Client: What surface does this antibody Fv cover on its target, region 4 of Sigma-70 from Ruminococcus?

The target sequence is: MDTGIPDTSRSASCDDKIISALINEFLDTLTQNKCDMFVKRYWYGESIEQIAKEMGFTNSKVKTTLHRTREGLRKFLEKKGVSP

The starting Fv is: VH: QVQLQQSGDDLVKPGASVKLSCKASGYDFTDDFMDWIKQRPGQGLEWIGRIEPNTGNTYYNEIFKGKATLTVDISSSTAYIQLSSLSSEDSAVYFCARDDDGEPGFAYWGQGTSVTVSS VL: DIQMTQSPASLSASVGETVTITCRTSGDISYFLAWYQQKQGKSPQLLVYNADDLADGVPSRFSGSGSVTQYTLKISSLQPEDFGNYYCQHSKSRLVTFGGGTKVEIK

In silico complex, binder last:
């Protein structure tokens, strides 16, 4: 199954690779929809409206889902010793 | 309020198949996995598998591959499990369960369906 | 595959006592662990998720802790309604496993 995080540029630092691995571990707990939505937003830079149109959701649904996913990720990273 | 309403109990013969249903209400059916769990009398919980309703993607406990088939009908917000080639070891209560939105873990469970396989 | 061992299989305790239940895993499950209570003839009820987050409506005498391969459910000041069966559950790569269960009985 796809990890959900696309290969970044060769300029990615060691810290970026470690953080990306943790994010992938978290995203692996999610439905494919939530994982895809998160990657579209934060790796591909798509707007809420664009994501909603492409995936067949309302803008409100996309906003709420991304918010909850960010909060889950934040809690996970804190438990792994990565502070905001 | 989220509700998972499961189909009625079944008495079936060895070698037959049965299809159990779990109708969801009170949330967007496509938001989260729907999981199925087996519990034989006096025994613990055994995870069968899960399905993502929007994509049809399924994930199975290896020991249930070939035994269980998970499907959904999005238009009726209903998940199904089909159990094939039934034997006495399949006699159990079968639960459906769903994660809370944004908080992983099975916060919502159906009431369970008892399947009894008898000769 | 990640194996999960829940202990003890059963315990007896009096009302007002504090008990602990442990779930050990063969590999790191990164806090993706939940605890459930099940009364006889009923569906399980979620108590704790993400190892230490208390589910809505669950009394504060329940608490979860642990990391990596060892996780614990603590029930402080047992009440009559706390007797029953308890299960841990982990998930990884979208797959789920339950622990073997712990029966908590009144002494």
């Amino acid at each position: 199954m796809d990890t959900g995080i696309p290969d970044t540029s060769r300029s990615a630092s060691c810290d970026d690779k470690i953080i990306s691995a943790l994010i992938n571990e978290f995203l692996d707990t999610l439905t494919q929809n939530k994982c895809d939505m998160f990657v579209k937003r934060y790796w591909y830079g798509e707007s809420i409206e664009q994501i909603a149109k492409e995936m067949g959701f309302t803008n409100s649904k996309v906003k709420t889902t991304l918010h909850r996913t960010r909060e889950g990720l934040r809690k996970f990273l804190e438990k792994k010793g990565v502070s905001p | 309020q989220v509700q998972l309403q499961q189909s009625g109990d079944d008495l079936v013969k060895p070698g037959a198949s049965v299809k159990l249903s779990c109708k969801a209400s009170g949330y967007d059916f496509t938001d989260d996995f729907m999981d199925w769990i087996k519990q034989r009398p006096g025994q613990g919980l055994e995870w069968i598998g899960r399905i993502e309703p929007n994509t049809g993607n399924t994930y199975y406990n290896e020991i249930f591959k070939g035994k269980a088939t998970l499907t959904v009908d999005i238009s009726s917000s209903t998940a199904y499990i089909q159990l094939s080639s039934l034997s006495s070891e399949d006699s159990a209560v079968y639960f459906c369960a769903r994660d809370d939105d944004g908080e992983p873990g099975f916060a919502y469970w159906g009431q369970g369906t008892s399947v009894t396989v008898s000769s | 595959d990640i194996q999960m061992t829940q202990s003890p299989a059963s315990l007896s305790a009096s009302v007002g006592e504090t008990v602990t239940i442990t779930c050990r895993t063969s590999g790191d499950i990164s806090y993706f662990l939940a605890w459930y209570q099940q009364k006889q003839g009923k569906s399980p009820q979620l108590l704790v998720y993400n190892a230490d987050d208390l589910a809505d409506g669950v009394p504060s005498r329940f608490s979860g802790s642990g990391s990596v391969t060892q996780y614990t459910l603590k029930i402080s000041s047992l009440q009559p309604e706390d007797f029953g069966n308890y299960y841990c559950q982990h998930s990884k790569s979208r797959l789920v496993t339950f622990g073997g269960g712990t029966k908590v009985e009144i002494k």

Consultant: It covers a mostly helical, lysine-rich surface. The heavy chain lies over the Leu30–Thr31 loop and Gln32 to Lys34, reaching Lys61 and Arg68. The light chain meets Glu25, Asp28, Thr29, Phe76, Lys79 and Lys80. Binder residues carry H: or L:, numbered sequentially along each chain, while target residues have no prefix. Every structure and change in binding here comes from computation rather than measurement.

Client: The first round combines H:Asp32Ile and H:Glu52Arg. What happens?

Consultant: The pair is predicted to destabilize the complex severely. In the parent, H:Asp32 forms a salt bridge with Lys34, while H:Glu52 rests against Thr31 and Gln32 and hydrogen-bonds to the backbone of Gln32 and Asn33. The variant cannot be placed reliably, but removing carboxylates from this positive surface is a plausible cause.

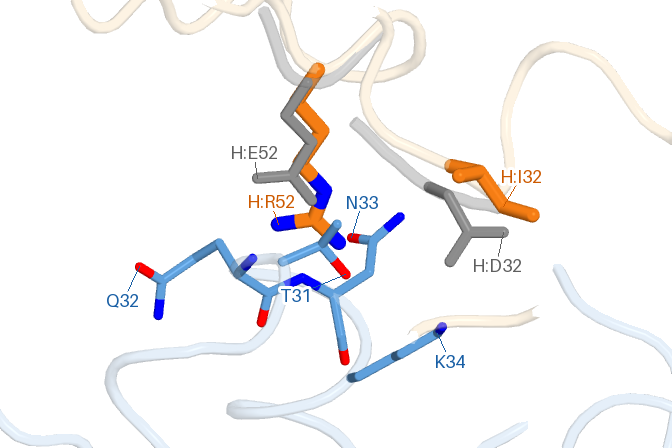
H:Glu52Arg and H:Asp32Ile are overlaid on the parent's pose near Thr31 to Lys34, with old side chains gray, new ones orange and target residues blue. These views use one predicted model apiece and draw its polar contacts as dashes; the text goes by what most predictions agree on, which may be fewer bonds.

Client: What about H:Asp31Thr with L:Asp28Thr?

Consultant: They are predicted to destabilize the complex. The aspartates pair with Lys61 and Lys80, respectively. H:Thr31 lies against Phe57 and Lys61 and gains a backbone hydrogen bond to Thr31, but L:Thr28 makes no lasting contact, and L:Ser30 releases Lys80. The new contacts apparently cannot replace the charge pairing.

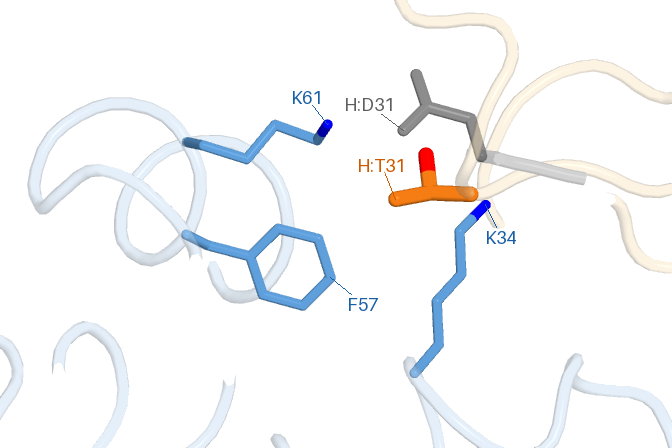
H:Asp31Thr is shown with Lys34, Phe57 and Lys61.

Client: And L:Tyr31Phe with L:Ser93Gly?

Consultant: This round is predicted to stabilize the complex and becomes the parent. Without the hydroxyl, the ring still lies against Lys79 and Lys80, and position 93 still only grazes the target. Nearby, L:Lys92 gains a salt bridge to Glu25 as L:Arg94 loses its bridge to Asp28. Glycine may let CDR-L3 settle differently, though either mutation could be responsible.

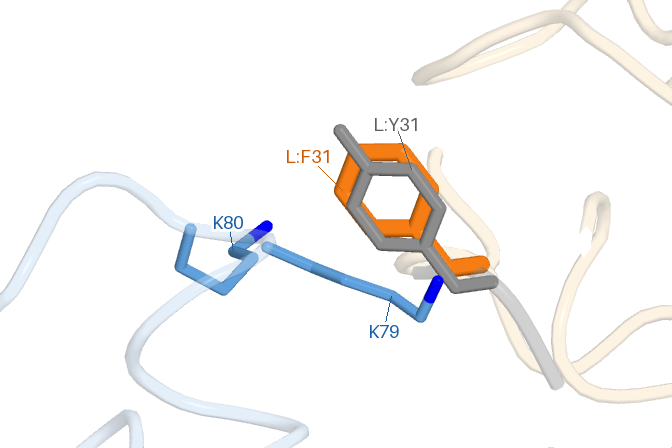
L:Tyr31Phe is shown beside Lys79 and Lys80.

Client: How do H:Asp100Ser, L:Asp28His and L:Gly93Arg fare?

Consultant: The prediction is that they destabilize the complex. H:100 has no persistent contact either way. L:His28 gives up the salt bridge to Lys80, L:Arg93 merely brushes Met1, Asp2 and Asp28, and L:Lys92 leaves Glu25. The lost charge pairs probably matter most.

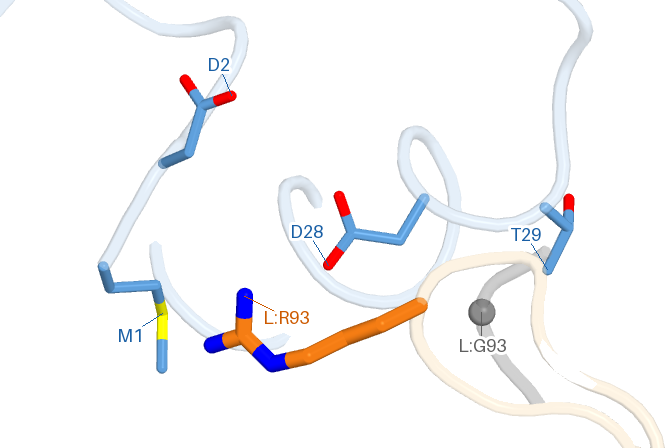
L:Gly93Arg is shown with Met1, Asp2, Asp28 and Thr29.

Client: Next come L:Ser30Arg, L:Phe32Tyr and L:Arg94Lys.

Consultant: Together they are predicted to destabilize the complex. The pose shifts, and L:Arg30 loses serine's hydrogen bonds to Glu25 and Lys80. L:Tyr32 gives up phenylalanine's packing on Thr29 and Phe76, and L:Lys94 lacks arginine's hold on Asp28 and the Leu30 backbone. The larger CDR-L1 side chains may crowd the helices, but no single cause is isolated.

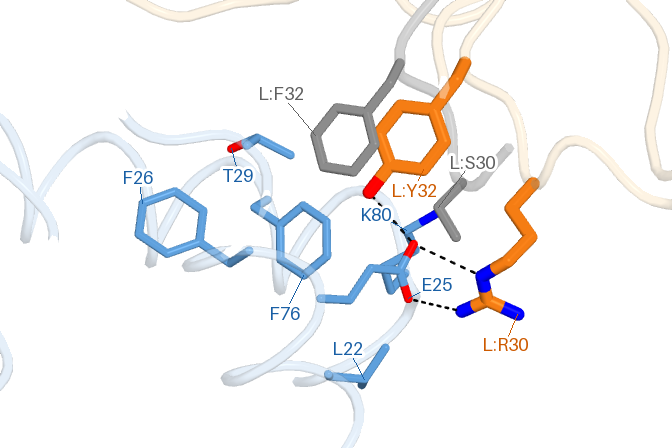
L:Phe32Tyr and L:Ser30Arg are shown near Glu25, Thr29, Phe76 and Lys80.

Client: What do L:Phe31Leu and L:Gly93Asp do?

Consultant: They destabilize the modelled complex. Leucine keeps Lys79 but no longer covers Lys80, suggesting that a broad ring better spans the lysines' hydrocarbon stems. L:Asp93 brings negative charge close to Asp28. The links from L:Ser30 to Lys80 and from L:Lys92 to Glu25 also disappear.

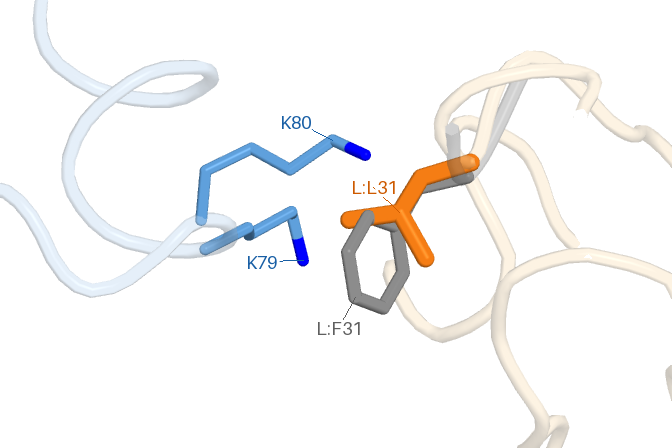
L:Phe31Leu is shown beside Lys79 and Lys80.

Client: Suppose the mutations are H:Asp101Asn, L:Phe32Tyr and L:Gly93Ser.

Consultant: That set is predicted to destabilize the complex. H:101 contacts the target only lightly before and after, and L:Tyr32 keeps the packing on Thr29 and Phe76. L:Ser93 hydrogen-bonds to Asp28 and L:Arg94 regains its salt bridge there, yet L:Lys92 loses Glu25. This reverses the earlier exchange, hinting that glycine favors the Glu25 pairing.

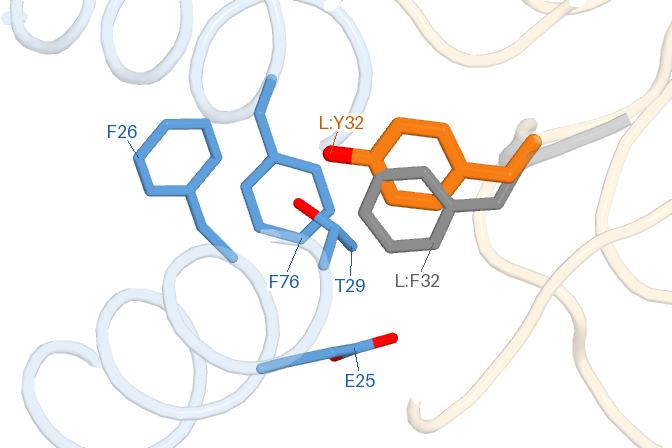
L:Phe32Tyr is shown with Glu25, Phe26, Thr29 and Phe76.

Client: And L:Asp53Pro with L:Arg94Met?

Consultant: Here the prediction is that they strongly destabilize the complex. Proline removes the salt bridge to Lys79. Methionine rests on Thr29, losing the hydrogen bonds that L:Arg94 makes to the backbone of Asp28 and Leu30, and L:Ser30 comes off Phe76. Nonpolar residues seem poorly matched to these polar partners.

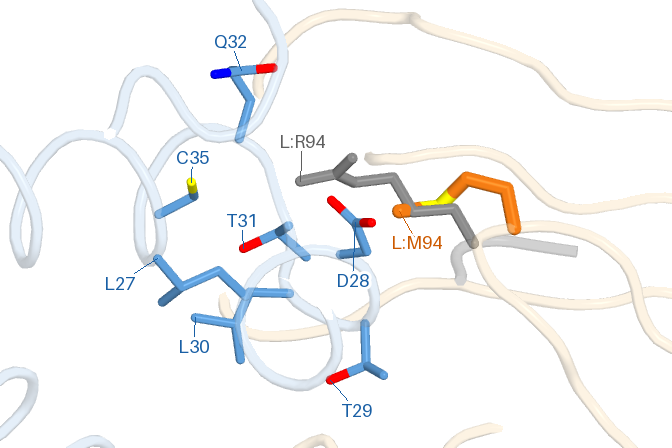
L:Arg94Met is shown along Leu27 to Gln32.

Client: What follows from H:Phe33Tyr, L:Gly93Asp and L:Arg94Ser?

Consultant: They are expected to destabilize the complex greatly. The binder moves, and H:Tyr33 hydrogen-bonds to Asn33 instead of lying on Leu30 and Thr31. L:Asp93 skims Met1 and Asp28, while L:Ser94, perhaps too short, loses its hold. H:Asp32 takes over Lys61 from H:Asp28 and H:Asp31, and L:Asp28 ends up near the similarly charged Glu25.

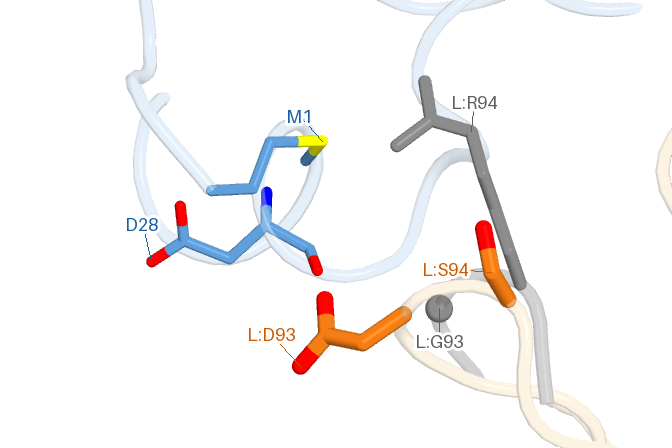
L:Arg94Ser and L:Gly93Asp are shown near Met1 and Asp28, with the parent overlaid on the new pose.

Client: How about H:Asp31Glu, H:Phe33Ser and L:Arg94Tyr?

Consultant: These are predicted to destabilize the complex sharply, again with a shifted pose. H:Glu31 touches Lys61 without aspartate's salt bridge, H:Ser33 leaves Leu30 and Thr31, and L:Tyr94 only grazes Gln32. H:Asp32 swaps Lys34 for Lys61. I infer that H:Phe33 and a basic L:94 help position the binder around the target's loop.

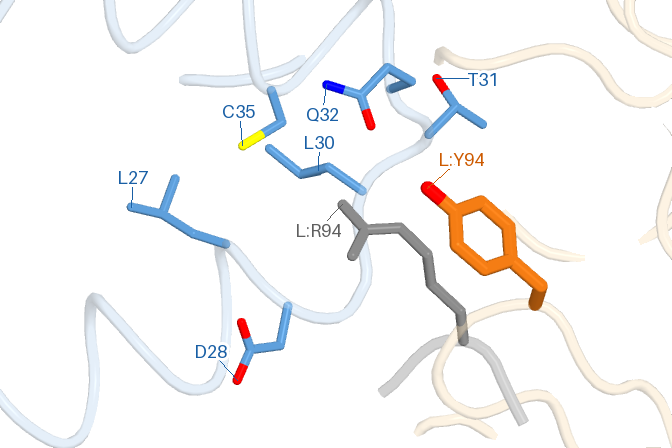
L:Arg94Tyr is shown with Asp28, Leu30, Thr31 and Gln32.

Client: Consider H:Glu52Pro, L:Phe31Val and L:Asn50Asp.

Consultant: They are predicted to destabilize the complex heavily. No dependable pose emerges, so only the parent's contacts offer clues. Proline cannot reproduce glutamate's hydrogen bonds to the Gln32 and Asn33 backbone, and valine offers less surface to Lys79 and Lys80. The effect at L:50, whose backbone bonds to Lys79, is unclear.

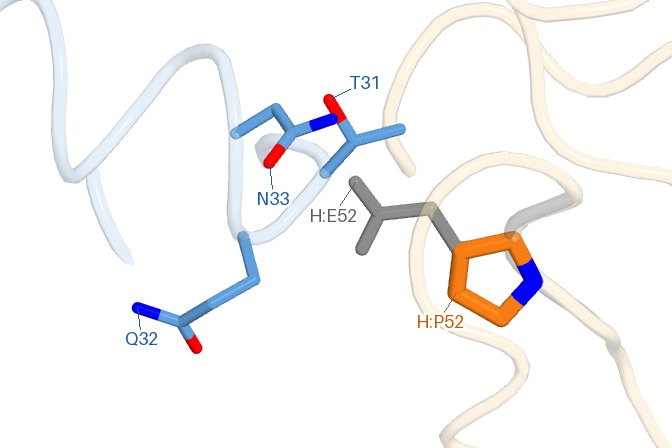
H:Glu52Pro is overlaid on the parent's pose beside Thr31, Gln32 and Asn33.

Client: What of H:Glu52Asp with H:Gly102Arg?

Consultant: The two are predicted to stabilize the complex, giving a new parent. The shorter acid keeps Thr31 and the Gln32 backbone bond, though not the Asn33 bond. H:Thr55 now meets Gln32, and the H:Asp31 backbone bonds to Thr31. Where glycine brushed Lys34, H:Arg102 lies against Arg68 despite their like charges. Arginines can stack, so added packing may outweigh repulsion, but neither mutation is tested alone.

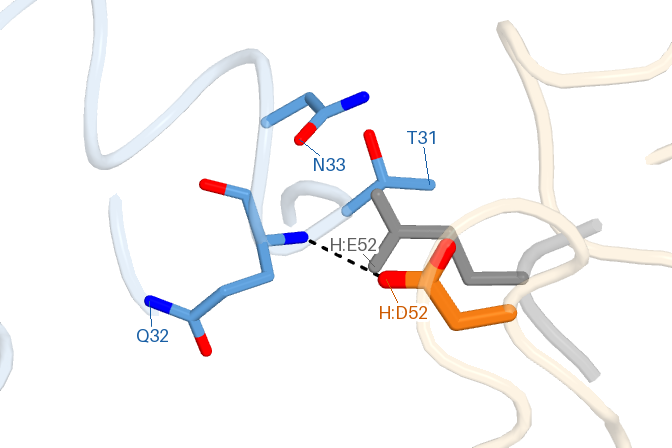
H:Glu52Asp is shown beside Thr31, Gln32 and Asn33.

Client: And H:Thr55Asn with H:Phe106Leu?

Consultant: Predicted stability is essentially unchanged, and the parent stays. Asparagine touches Gln32 more lightly than threonine, H:106 remains without steady contact, and L:Phe31 slips off Lys80. These losses appear tolerable here.

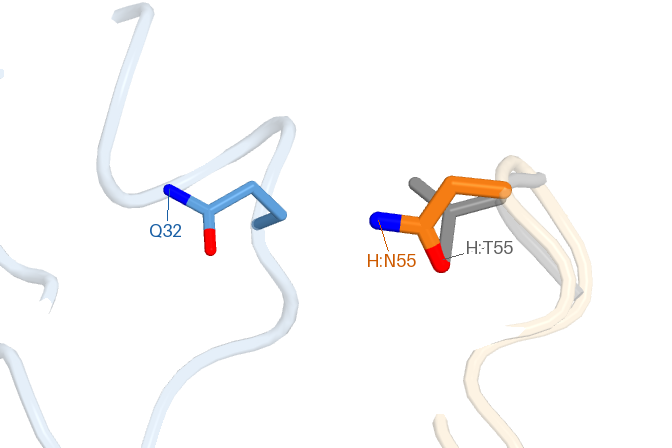
H:Thr55Asn is shown beside Gln32.

Client: What happens with H:Asn54Gly, L:Arg94Lys and L:Val96Ser?

Consultant: The combination is predicted to stabilize the complex and is carried forward. Glycine gives up the hydrogen bond and packing with Asn33. L:Lys94 keeps the Asp28 salt bridge that arginine makes in this parent, and bonds to the backbone of Asp28 instead of Leu30. L:96 makes no lasting contact in either form. The contacts do not clearly explain the gain, but lysine's earlier detachment may reflect the accompanying CDR-L1 mutations.

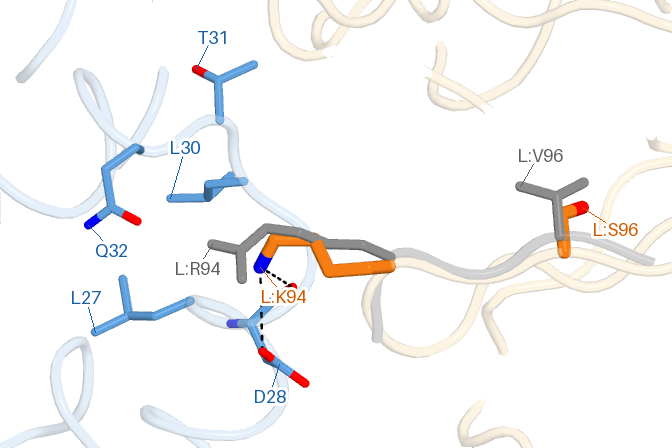
L:Arg94Lys and L:Val96Ser are shown near Leu27, Asp28, Leu30, Thr31 and Gln32.

Client: And H:Asp52Ser with L:Phe32Ile?

Consultant: They are predicted to destabilize the complex substantially. Serine loses the Gln32 backbone bond and hardly reaches Thr31. Isoleucine keeps Phe76 but not Glu25 or Thr29. Neighboring packing by H:Thr55 and L:Lys92 also goes, and a regained L:Asp28 salt bridge to Lys80 apparently cannot compensate.

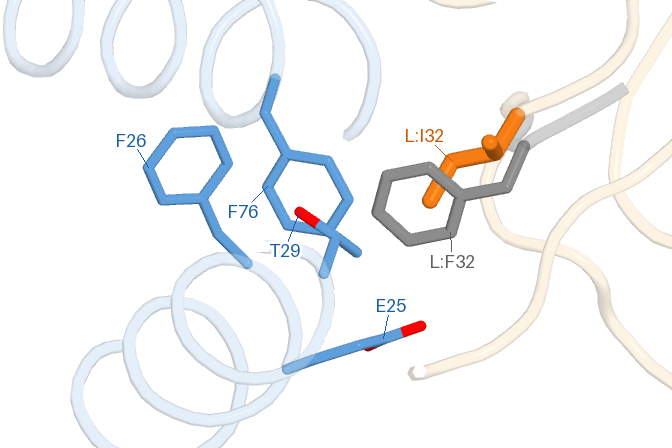
L:Phe32Ile is shown with Glu25, Phe26, Thr29 and Phe76.

Client: Which design comes out best?

Consultant: The one carrying H:Glu52Asp, H:Asn54Gly, H:Gly102Arg, L:Tyr31Phe, L:Ser93Gly, L:Arg94Lys and L:Val96Ser. Its predicted binding is far better than the starting design's, and its interface is modelled with confidence.

Its sequence is: VH: QVQLQQSGDDLVKPGASVKLSCKASGYDFTDDFMDWIKQRPGQGLEWIGRIDPGTGNTYYNEIFKGKATLTVDISSSTAYIQLSSLSSEDSAVYFCARDDDREPGFAYWGQGTSVTVSS VL: DIQMTQSPASLSASVGETVTITCRTSGDISFFLAWYQQKQGKSPQLLVYNADDLADGVPSRFSGSGSVTQYTLKISSLQPEDFGNYYCQHSKGKLSTFGGGTKVEIK

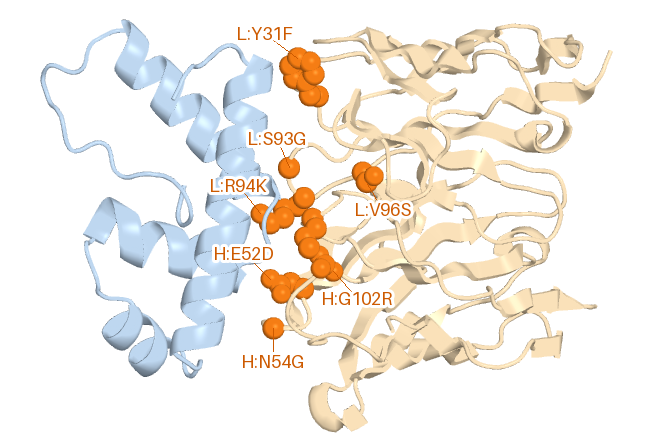
The whole final complex has the target in pale blue, the binder in pale orange and the mutated side chains as orange spheres.

Client: So what does this target want from a binder?

Consultant: The predictions favor acids facing its lysines: H:Asp28 and H:Asp31 at Lys61, H:Asp32 and H:Asp101 at Lys34, and L:Asp52 and L:Asp53 at Lys79. Its acidic patch suits L:Lys92 at Glu25 and lysine or arginine at L:94 beside Asp28, with glycine between them. H:52 favors an acid that reaches the Gln32 backbone, and a small, polar L:Ser30 links Glu25 and Lys80.

Phenylalanines supply much of the packing: H:Phe33 on Leu30 and Thr31, L:Phe31 on Lys79 and Lys80, and L:Phe32 on Thr29 and Phe76. Designs are predicted to fare worse when they shrink these rings, neutralize the lysine-facing acids, replace L:Gly93 or remove the positive charge at L:94. Because the mutations come in groups, these preferences are inferences from combinations.